# Antibody side chains at the surface of a bacterial 4Fe-4S domain protein

An isoleucine in a surface loop distinguished this site, offering the antibody both a backbone for hydrogen bonding and a hydrophobic side chain for packing. It belonged to the target, a bacterial 4Fe-4S Mo/W bis-MGD-type domain-containing protein, possibly represented here by a single domain. All structures and binding outcomes were predicted by computation, and none was measured.

Target sequence: MIKKMTCIECPIGCQLEVEIENGKVVRITGNKCEKGPRYAKQEIEAPARVLATTVLAKGLNLKMVPVRTTHPIPKAKLLEAMAEIKKIKLDRPVKVGDVIVKSFLGEADLIATREATRTLTLRSAAS

Starting antibody Fv: VH: QVQLVQSGAEVKKPGSSVKVSCKASGGTYTMYDIHWVRQAPGQGLEWIGRIFFKYLKTNYNQKFKGRATITADKSTSTAYMELSSLRSEDTAVYYCARLGNGLVNPEGYWGQGTLVTVSS VL: QIQLTQSPSSLSASVGDRVTITCSASSSITLDYWYQQKPGKAPKAWIYYTSGLLSGVPSRFSGSGSGTDYTLTISSLQPEDFATYYCQQEEGPLVTFGGGTKVEIK

The predicted pose of the binder on its target:
Amino acid sequence: MIKKMTCIECPIGCQLEVEIENGKVVRITGNKCEKGPRYAKQEIEAPARVLATTVLAKGLNLKMVPVRTTHPIPKAKLLEAMAEIKKIKLDRPVKVGDVIVKSFLGEADLIATREATRTLTLRSAAS
Amino acid sequence: QVQLVQSGAEVKKPGSSVKVSCKASGGTYTMYDIHWVRQAPGQGLEWIGRIFFKYLKTNYNQKFKGRATITADKSTSTAYMELSSLRSEDTAVYYCARLGNGLVNPEGYWGQGTLVTVSS
Amino acid sequence: QIQLTQSPSSLSASVGDRVTITCSASSSITLDYWYQQKPGKAPKAWIYYTSGLLSGVPSRFSGSGSGTDYTLTISSLQPEDFATYYCQQEEGPLVTFGGGTKVEIK
Repeated sequence: MIKKMTCIECPIGCQLEVEIENGKVVRITGNKCEKGPRYAKQEIEAPARVLATTVLAKGLNLKMVPVRTTHPIPKAKLLEAMAEIKKIKLDRPVKVGDVIVKSFLGEADLIATREATRTLTLRSAAS
Repeated sequence: QVQLVQSGAEVKKPGSSVKVSCKASGGTYTMYDIHWVRQAPGQGLEWIGRIFFKYLKTNYNQKFKGRATITADKSTSTAYMELSSLRSEDTAVYYCARLGNGLVNPEGYWGQGTLVTVSS
Repeated sequence: QIQLTQSPSSLSASVGDRVTITCSASSSITLDYWYQQKPGKAPKAWIYYTSGLLSGVPSRFSGSGSGTDYTLTISSLQPEDFATYYCQQEEGPLVTFGGGTKVEIK
């Protein structure tokens, strides 16, 4: 089958025609450089996405802390990733870039993209 | 409470192999690594390798490549580290550990250690 | 791949002294942990992500640093602080420990 896609590796935005057979790229046209074929092959054969979402926080000045994966993770793992993220409850202060979960899904670290600090009135509450 | 319980001490001859086990009990979070770290008498900590338990993916310190093999049995929650072609300098306490896993579990958990003595 | 060099390898200090130990990396990192290890025991995570104190760690401990240079400081050494301290980092799938700093009370 043939799929039309836009290369997003540079501002040119080449319009690619990608011939696919059994989940493999067999031909690519419309590219102006080697980035087009590499992009198309990645998207068809091993699609991956950076996951950006939020995790629940407890005792912090944000109820939800924004997070992202440090690298793209397999698109096929995104539903599992969201299910695991729903189980997270962050109860420690965090700075931008701090690792919430190391080696998340065995693929990439899950890092904070906003700072969150402890609420002053509940800092020493029992739990 | 997560606990890592290791197999008992072993005495081995040079040239032989040793296989140390590490059974996880308590909590059942499956998205974790088991690491193997050794410590020779009077020496520092030396990382051997890791296994990501859910997918059985392994990574090794290059120093041990070809001699160390890390495996796991998901049904028994047990990881294994086998070291072959043993030499006297392999005498050490061998630890398994779930090292700190980000802010959600920064403490980690360590096994009690397994003394492996290599002598003639 | 990353090398961690701790300095000094050992030191002796009196109760009440300020103690500083260092961890130098072969390239720019974020230091993941400092561990405390007492004789005959497994290591314990002590400081996380450069400066965070783990639960139960006394406030006399602090960590700082960035790039290639990191420090652990004990503002007023106590008898229970006698231990060996290790720095640790994780880059991609690989883990490195520093060589350790043994703190002795004298």

Residues were numbered sequentially along each chain. In the starting model, heavy-chain Leu103 and Val104 of CDR-H3 paired their backbones with that of the isoleucine, target Ile100. CDR-H1 and CDR-H2 lay against the helix carrying target Glu80 and Glu84 and the loop at target Leu105, while the light chain met target Val99 and Lys102. Each trial made one replacement in the parent, the best design up to that point, and was compared with it.

## The target's Ser103 loop and Glu84 helix

The first trial put histidine in place of light-chain Pro93 in CDR-L3, and computed binding went up. Proline had made no stable contact. Histidine hydrogen-bonded to target Ser103 and to the backbone of target Gly106 and Glu107, and also packed against the latter two. Its polar ring probably suited a loop with accessible hydrogen-bonding groups, which a proline side chain cannot satisfy. The replacement was carried forward.

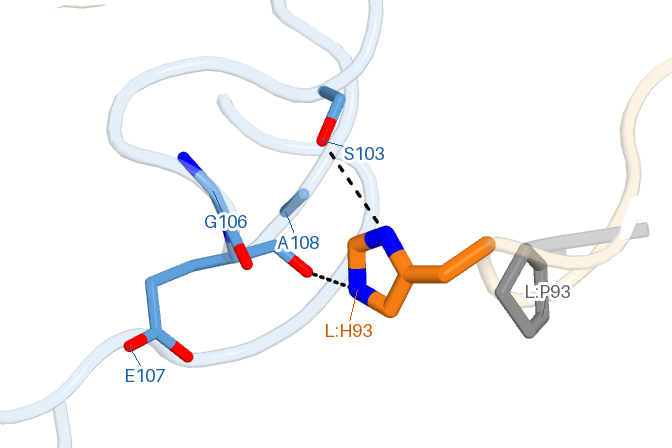
Histidine (orange) in place of light-chain Pro93 (gray), with target Ser103, Gly106, Glu107 and Ala108 (blue). These views use one predicted model apiece and draw its polar contacts as dashes; the text follows the consensus of the predictions, so the two can differ.

Phenylalanine in place of heavy-chain Tyr29 in CDR-H1 left computed binding about the same. Tyrosine had only grazed target Glu84, and phenylalanine, which lacks the hydroxyl, made no lasting contact. There was apparently little to lose, and the parent was kept.

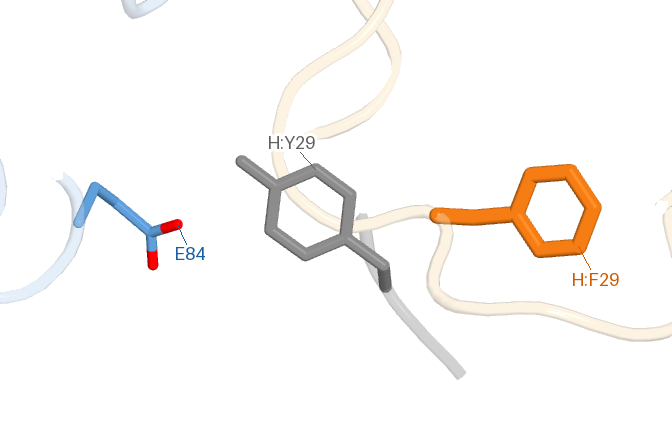
Phenylalanine in place of heavy-chain Tyr29, with target Glu84.

With glutamine in place of heavy-chain Tyr29, the design was predicted to bind about as well as the parent. This flexible polar side chain did not engage target Glu84 either, and the result suggested that the aromatic ring was dispensable too. Tyrosine stayed.

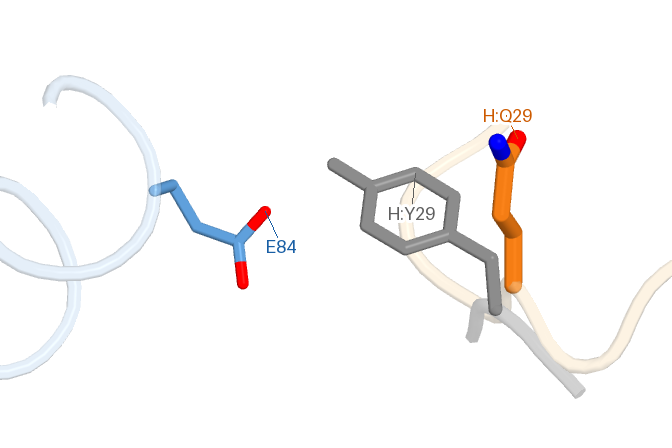
Glutamine in place of heavy-chain Tyr29, with target Glu84.

## The target loop from Arg92 to Val101

Asparagine in place of light-chain Tyr48, a framework residue, sent computed binding down. The tyrosine had brushed target Arg92, whereas the shorter asparagine held no contact. Elsewhere, heavy-chain Leu103 lost its backbone hydrogen bond to that arginine, heavy-chain Phe52 shifted from target Leu105 to Ser103, and CDR-H3 gained packing on target Ile88 and Leu90. The tyrosine ring may therefore have helped to position neighbouring loops, and it was retained.

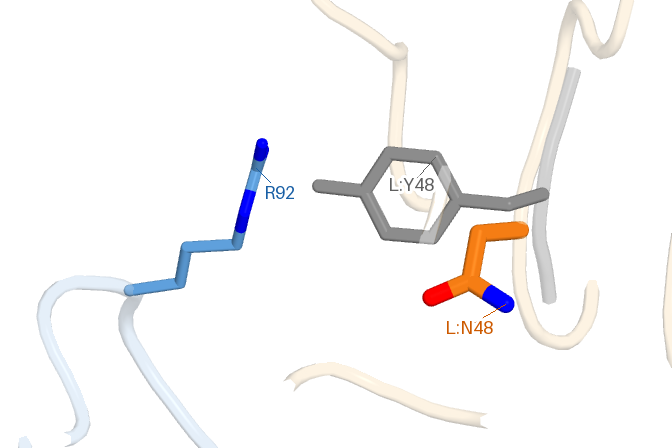
Asparagine in place of light-chain Tyr48, with target Arg92.

Computed binding hardly moved with isoleucine in place of light-chain Tyr49 in CDR-L2. Packing on target Val99 gave way to glancing contact with target Asp98 and Val99. New contacts elsewhere, including one between heavy-chain Asn101 and target Lys102, may have compensated for the smaller side chain. The parent stood.

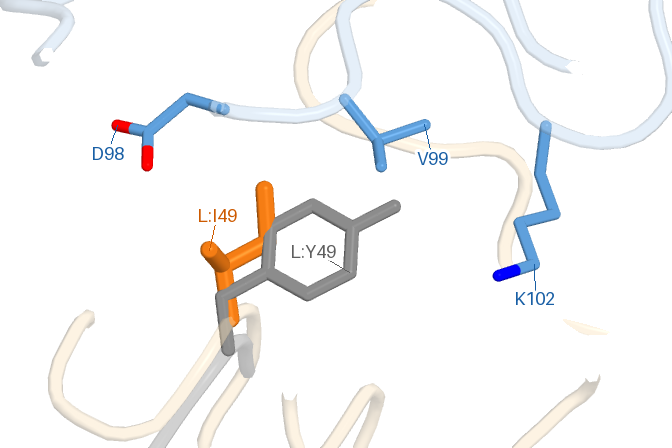
Isoleucine in place of light-chain Tyr49, with target Asp98, Val99 and Lys102.

A design with tryptophan in place of heavy-chain Leu103 in CDR-H3 was predicted to bind worse. Leucine had rested against target Val94 and Ile100. Tryptophan kept the backbone pairing and the packing on target Ile100, but left Val94 and spread along target Lys89 to Arg92. Heavy-chain Pro106 lost its packing on target Arg92, and light-chain His93 its hydrogen bond to target Ser103. The bulky indole seemed to disturb the surrounding fit, and it was set aside.

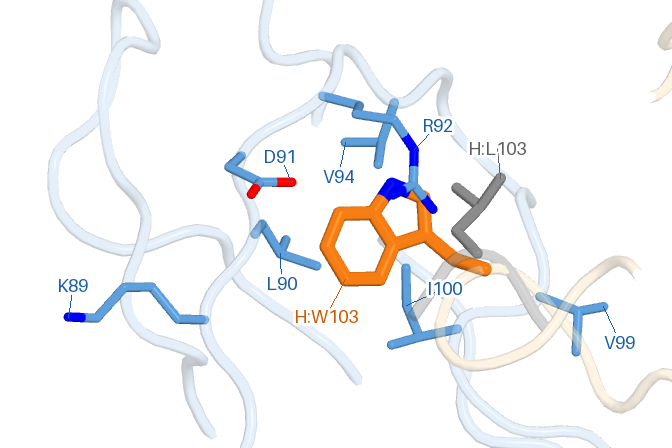
Tryptophan in place of heavy-chain Leu103, with target Lys89 to Arg92, Val94, Val99 and Ile100.

A design with alanine in place of heavy-chain Val104, the adjacent residue, was predicted to bind better. Alanine preserved both the backbone hydrogen bonding and the packing with target Ile100, while giving up contact with target Val101. Farther away, heavy-chain Met31 moved from target Glu80 to Phe104, and hydrogen bonds to target Arg92 and Gly106 were lost. The contacts did not clearly explain the gain, although a small side chain may have fitted beside the paired backbones more easily than branched valine. This design became the parent.

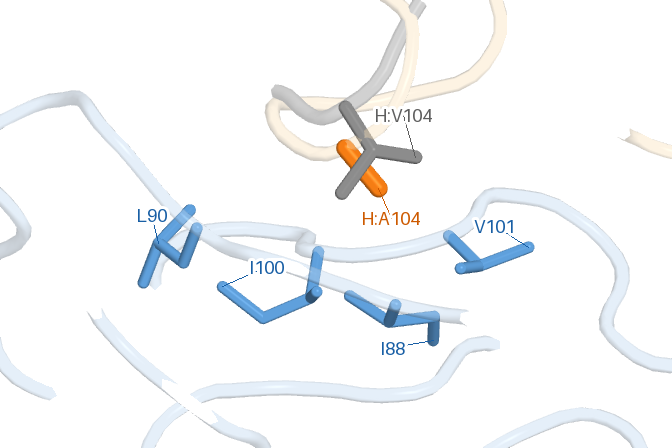
Alanine in place of heavy-chain Val104, with target Ile88, Leu90, Ile100 and Val101.

When tyrosine was put in place of heavy-chain Leu103, computed binding went down. Tyrosine kept the leucine's contacts and added packing on target Val99 and a hydrogen bond to target Asp98, although light-chain Glu90 no longer lay against target Lys102. Added contacts thus did not ensure a better prediction. Taken with the tryptophan trial, this suggested that an aliphatic side chain suited the position better than a large aromatic one. Leucine was kept.

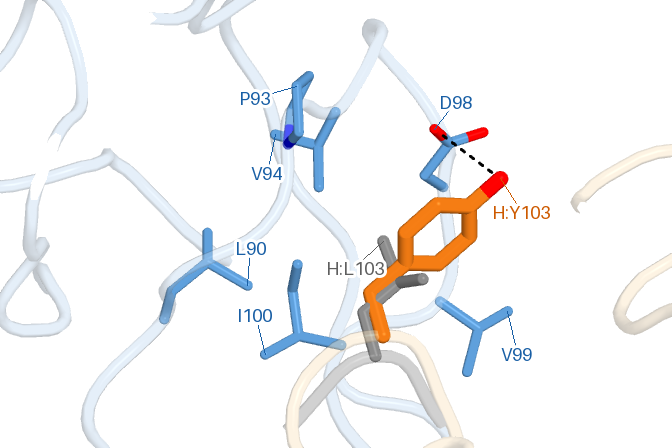
Tyrosine in place of heavy-chain Leu103, with target residues including Val94, Asp98, Val99 and Ile100.

Proline in place of heavy-chain Gly100 in CDR-H3 made little difference to computed binding. Neither residue had a persistent target contact. The salt bridge from heavy-chain Glu107 to target Arg92 disappeared, while heavy-chain Lys57 gained a hydrogen bond to the backbone of target Gly106. The loop appeared to tolerate the stiffer residue without benefiting, and the parent was unchanged.

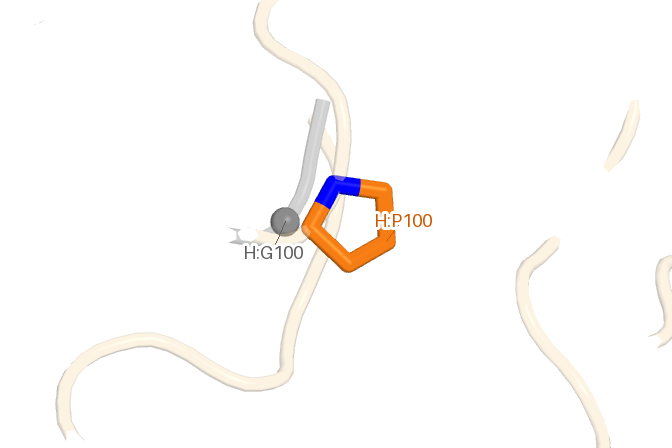
Proline in place of heavy-chain Gly100, with no target residue near enough to be drawn.

## The heavy-chain loops across the target's helix and adjoining loop

With valine in place of heavy-chain Met31 in CDR-H1, computed binding stayed roughly level. Methionine had reached target Glu84, Phe104 and Leu105, but the shorter valine reached only Glu84. Either the longer reach mattered little or new contacts made up for it, such as a hydrogen bond from light-chain Ser55 to target Arg92. Methionine remained.

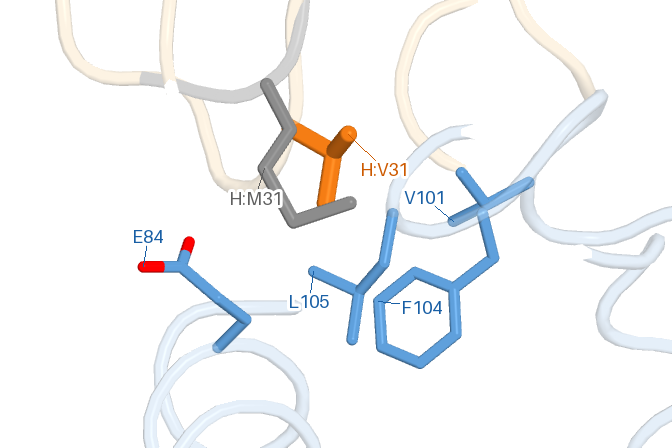
Valine in place of heavy-chain Met31, with target Glu84, Val101, Phe104 and Leu105.

Histidine in place of heavy-chain Tyr55 in CDR-H2 gave a design predicted to bind much like the parent. Tyrosine had packed against target Lys77, Glu80 and Leu105 and hydrogen-bonded to the glutamate. Histidine packed only against the lysine but hydrogen-bonded to both charged residues. One polar ring apparently could stand in for the other, and the replacement was not adopted.

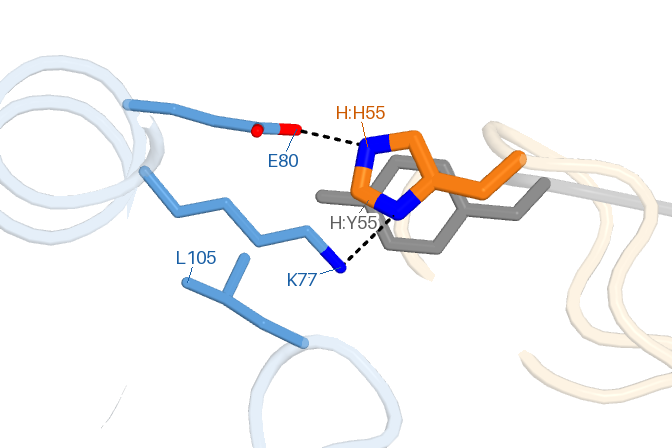
Histidine in place of heavy-chain Tyr55, with target Lys77, Glu80 and Leu105.

Phenylalanine in place of heavy-chain Asp33 in CDR-H1 sent computed binding up. Aspartate had made no consistent contact, whereas the phenyl ring lay against target Ser103 and Gly106. Heavy-chain Tyr29 also engaged target Glu84 through packing and a hydrogen bond. The small target residues probably left room for a flat ring, and removing a negative charge near an acidic surface may have helped as well. The trial did not separate these effects. The replacement entered the parent.

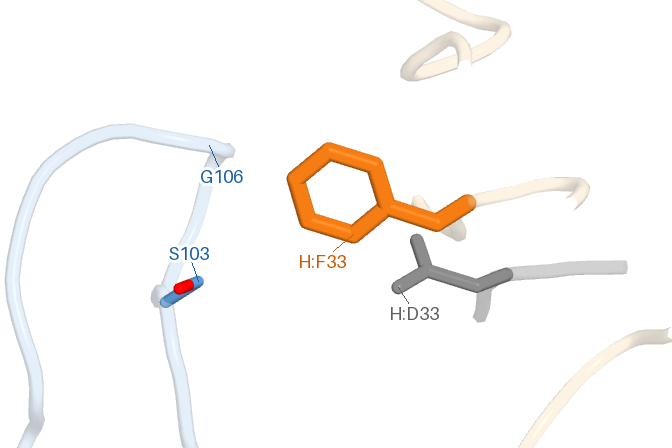
Phenylalanine in place of heavy-chain Asp33, with target Ser103 and Gly106.

In this parent, histidine in place of heavy-chain Tyr29 left computed binding essentially unchanged. The tyrosine's hydrogen bond and packing with target Glu84 were lost, and histidine found no stable partner. Even when formed, these contacts seemed to contribute little. Tyrosine was again retained.

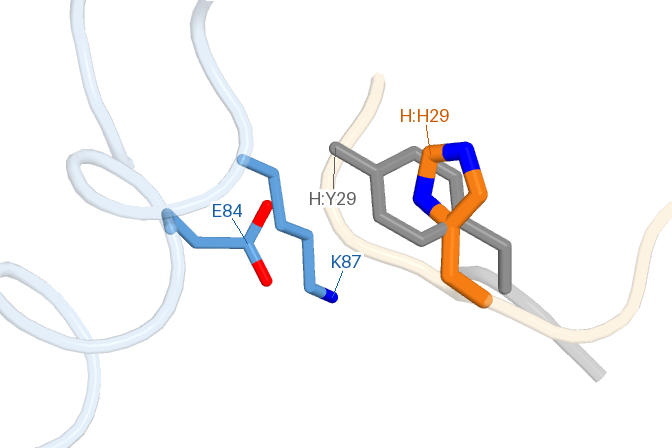
Histidine in place of heavy-chain Tyr29, with target Glu84 and Lys87.

Computed binding held about steady with asparagine in place of heavy-chain Gly102 in CDR-H3. Glycine had only skimmed target Val99, Ile100 and Lys102. Asparagine packed against target Val99, but heavy-chain Leu103 lost its backbone hydrogen bond to that residue and its packing on target Asp98. Gains and losses may have cancelled, and the parent was kept.

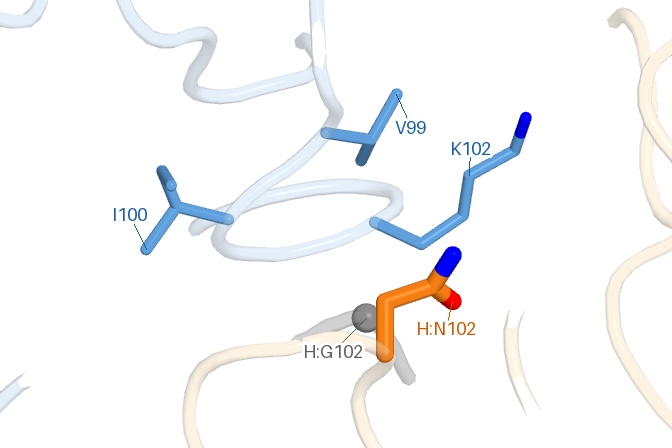
Asparagine in place of heavy-chain Gly102, with target Val99, Ile100 and Lys102.

## The interface as a whole

The best design combined histidine in place of light-chain Pro93, alanine in place of heavy-chain Val104 and phenylalanine in place of heavy-chain Asp33. It was predicted to bind far better than the start, and its interface was modelled with moderate confidence.

Final antibody Fv: VH: QVQLVQSGAEVKKPGSSVKVSCKASGGTYTMYFIHWVRQAPGQGLEWIGRIFFKYLKTNYNQKFKGRATITADKSTSTAYMELSSLRSEDTAVYYCARLGNGLANPEGYWGQGTLVTVSS VL: QIQLTQSPSSLSASVGDRVTITCSASSSITLDYWYQQKPGKAPKAWIYYTSGLLSGVPSRFSGSGSGTDYTLTISSLQPEDFATYYCQQEEGHLVTFGGGTKVEIK

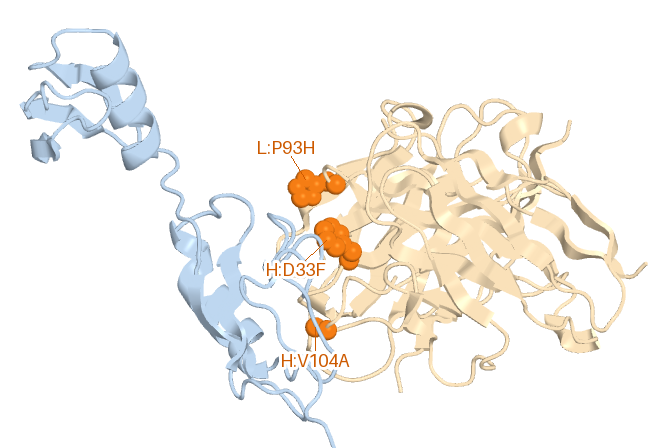
The final complex, with the target in pale blue, the antibody in pale orange and the side chains that differ from the start as orange spheres.

The predictions favored a CDR-H3 backbone paired with target Val99 and Ile100, with aliphatic leucine at heavy-chain position 103 and small alanine at 104. Against the target loop from Ser103 to Glu107, they favored an aromatic ring at heavy-chain position 33 and hydrogen-bonding histidine at light-chain position 93. Either polar ring tested at heavy-chain position 55 served against target Lys77 and Glu80, while heavy-chain positions 29, 31, 100 and 102 and light-chain position 49 tolerated the replacements tried. The changes to avoid, by these predictions, were large aromatic side chains at heavy-chain position 103 and a short amide in place of light-chain Tyr48, beside target Arg92.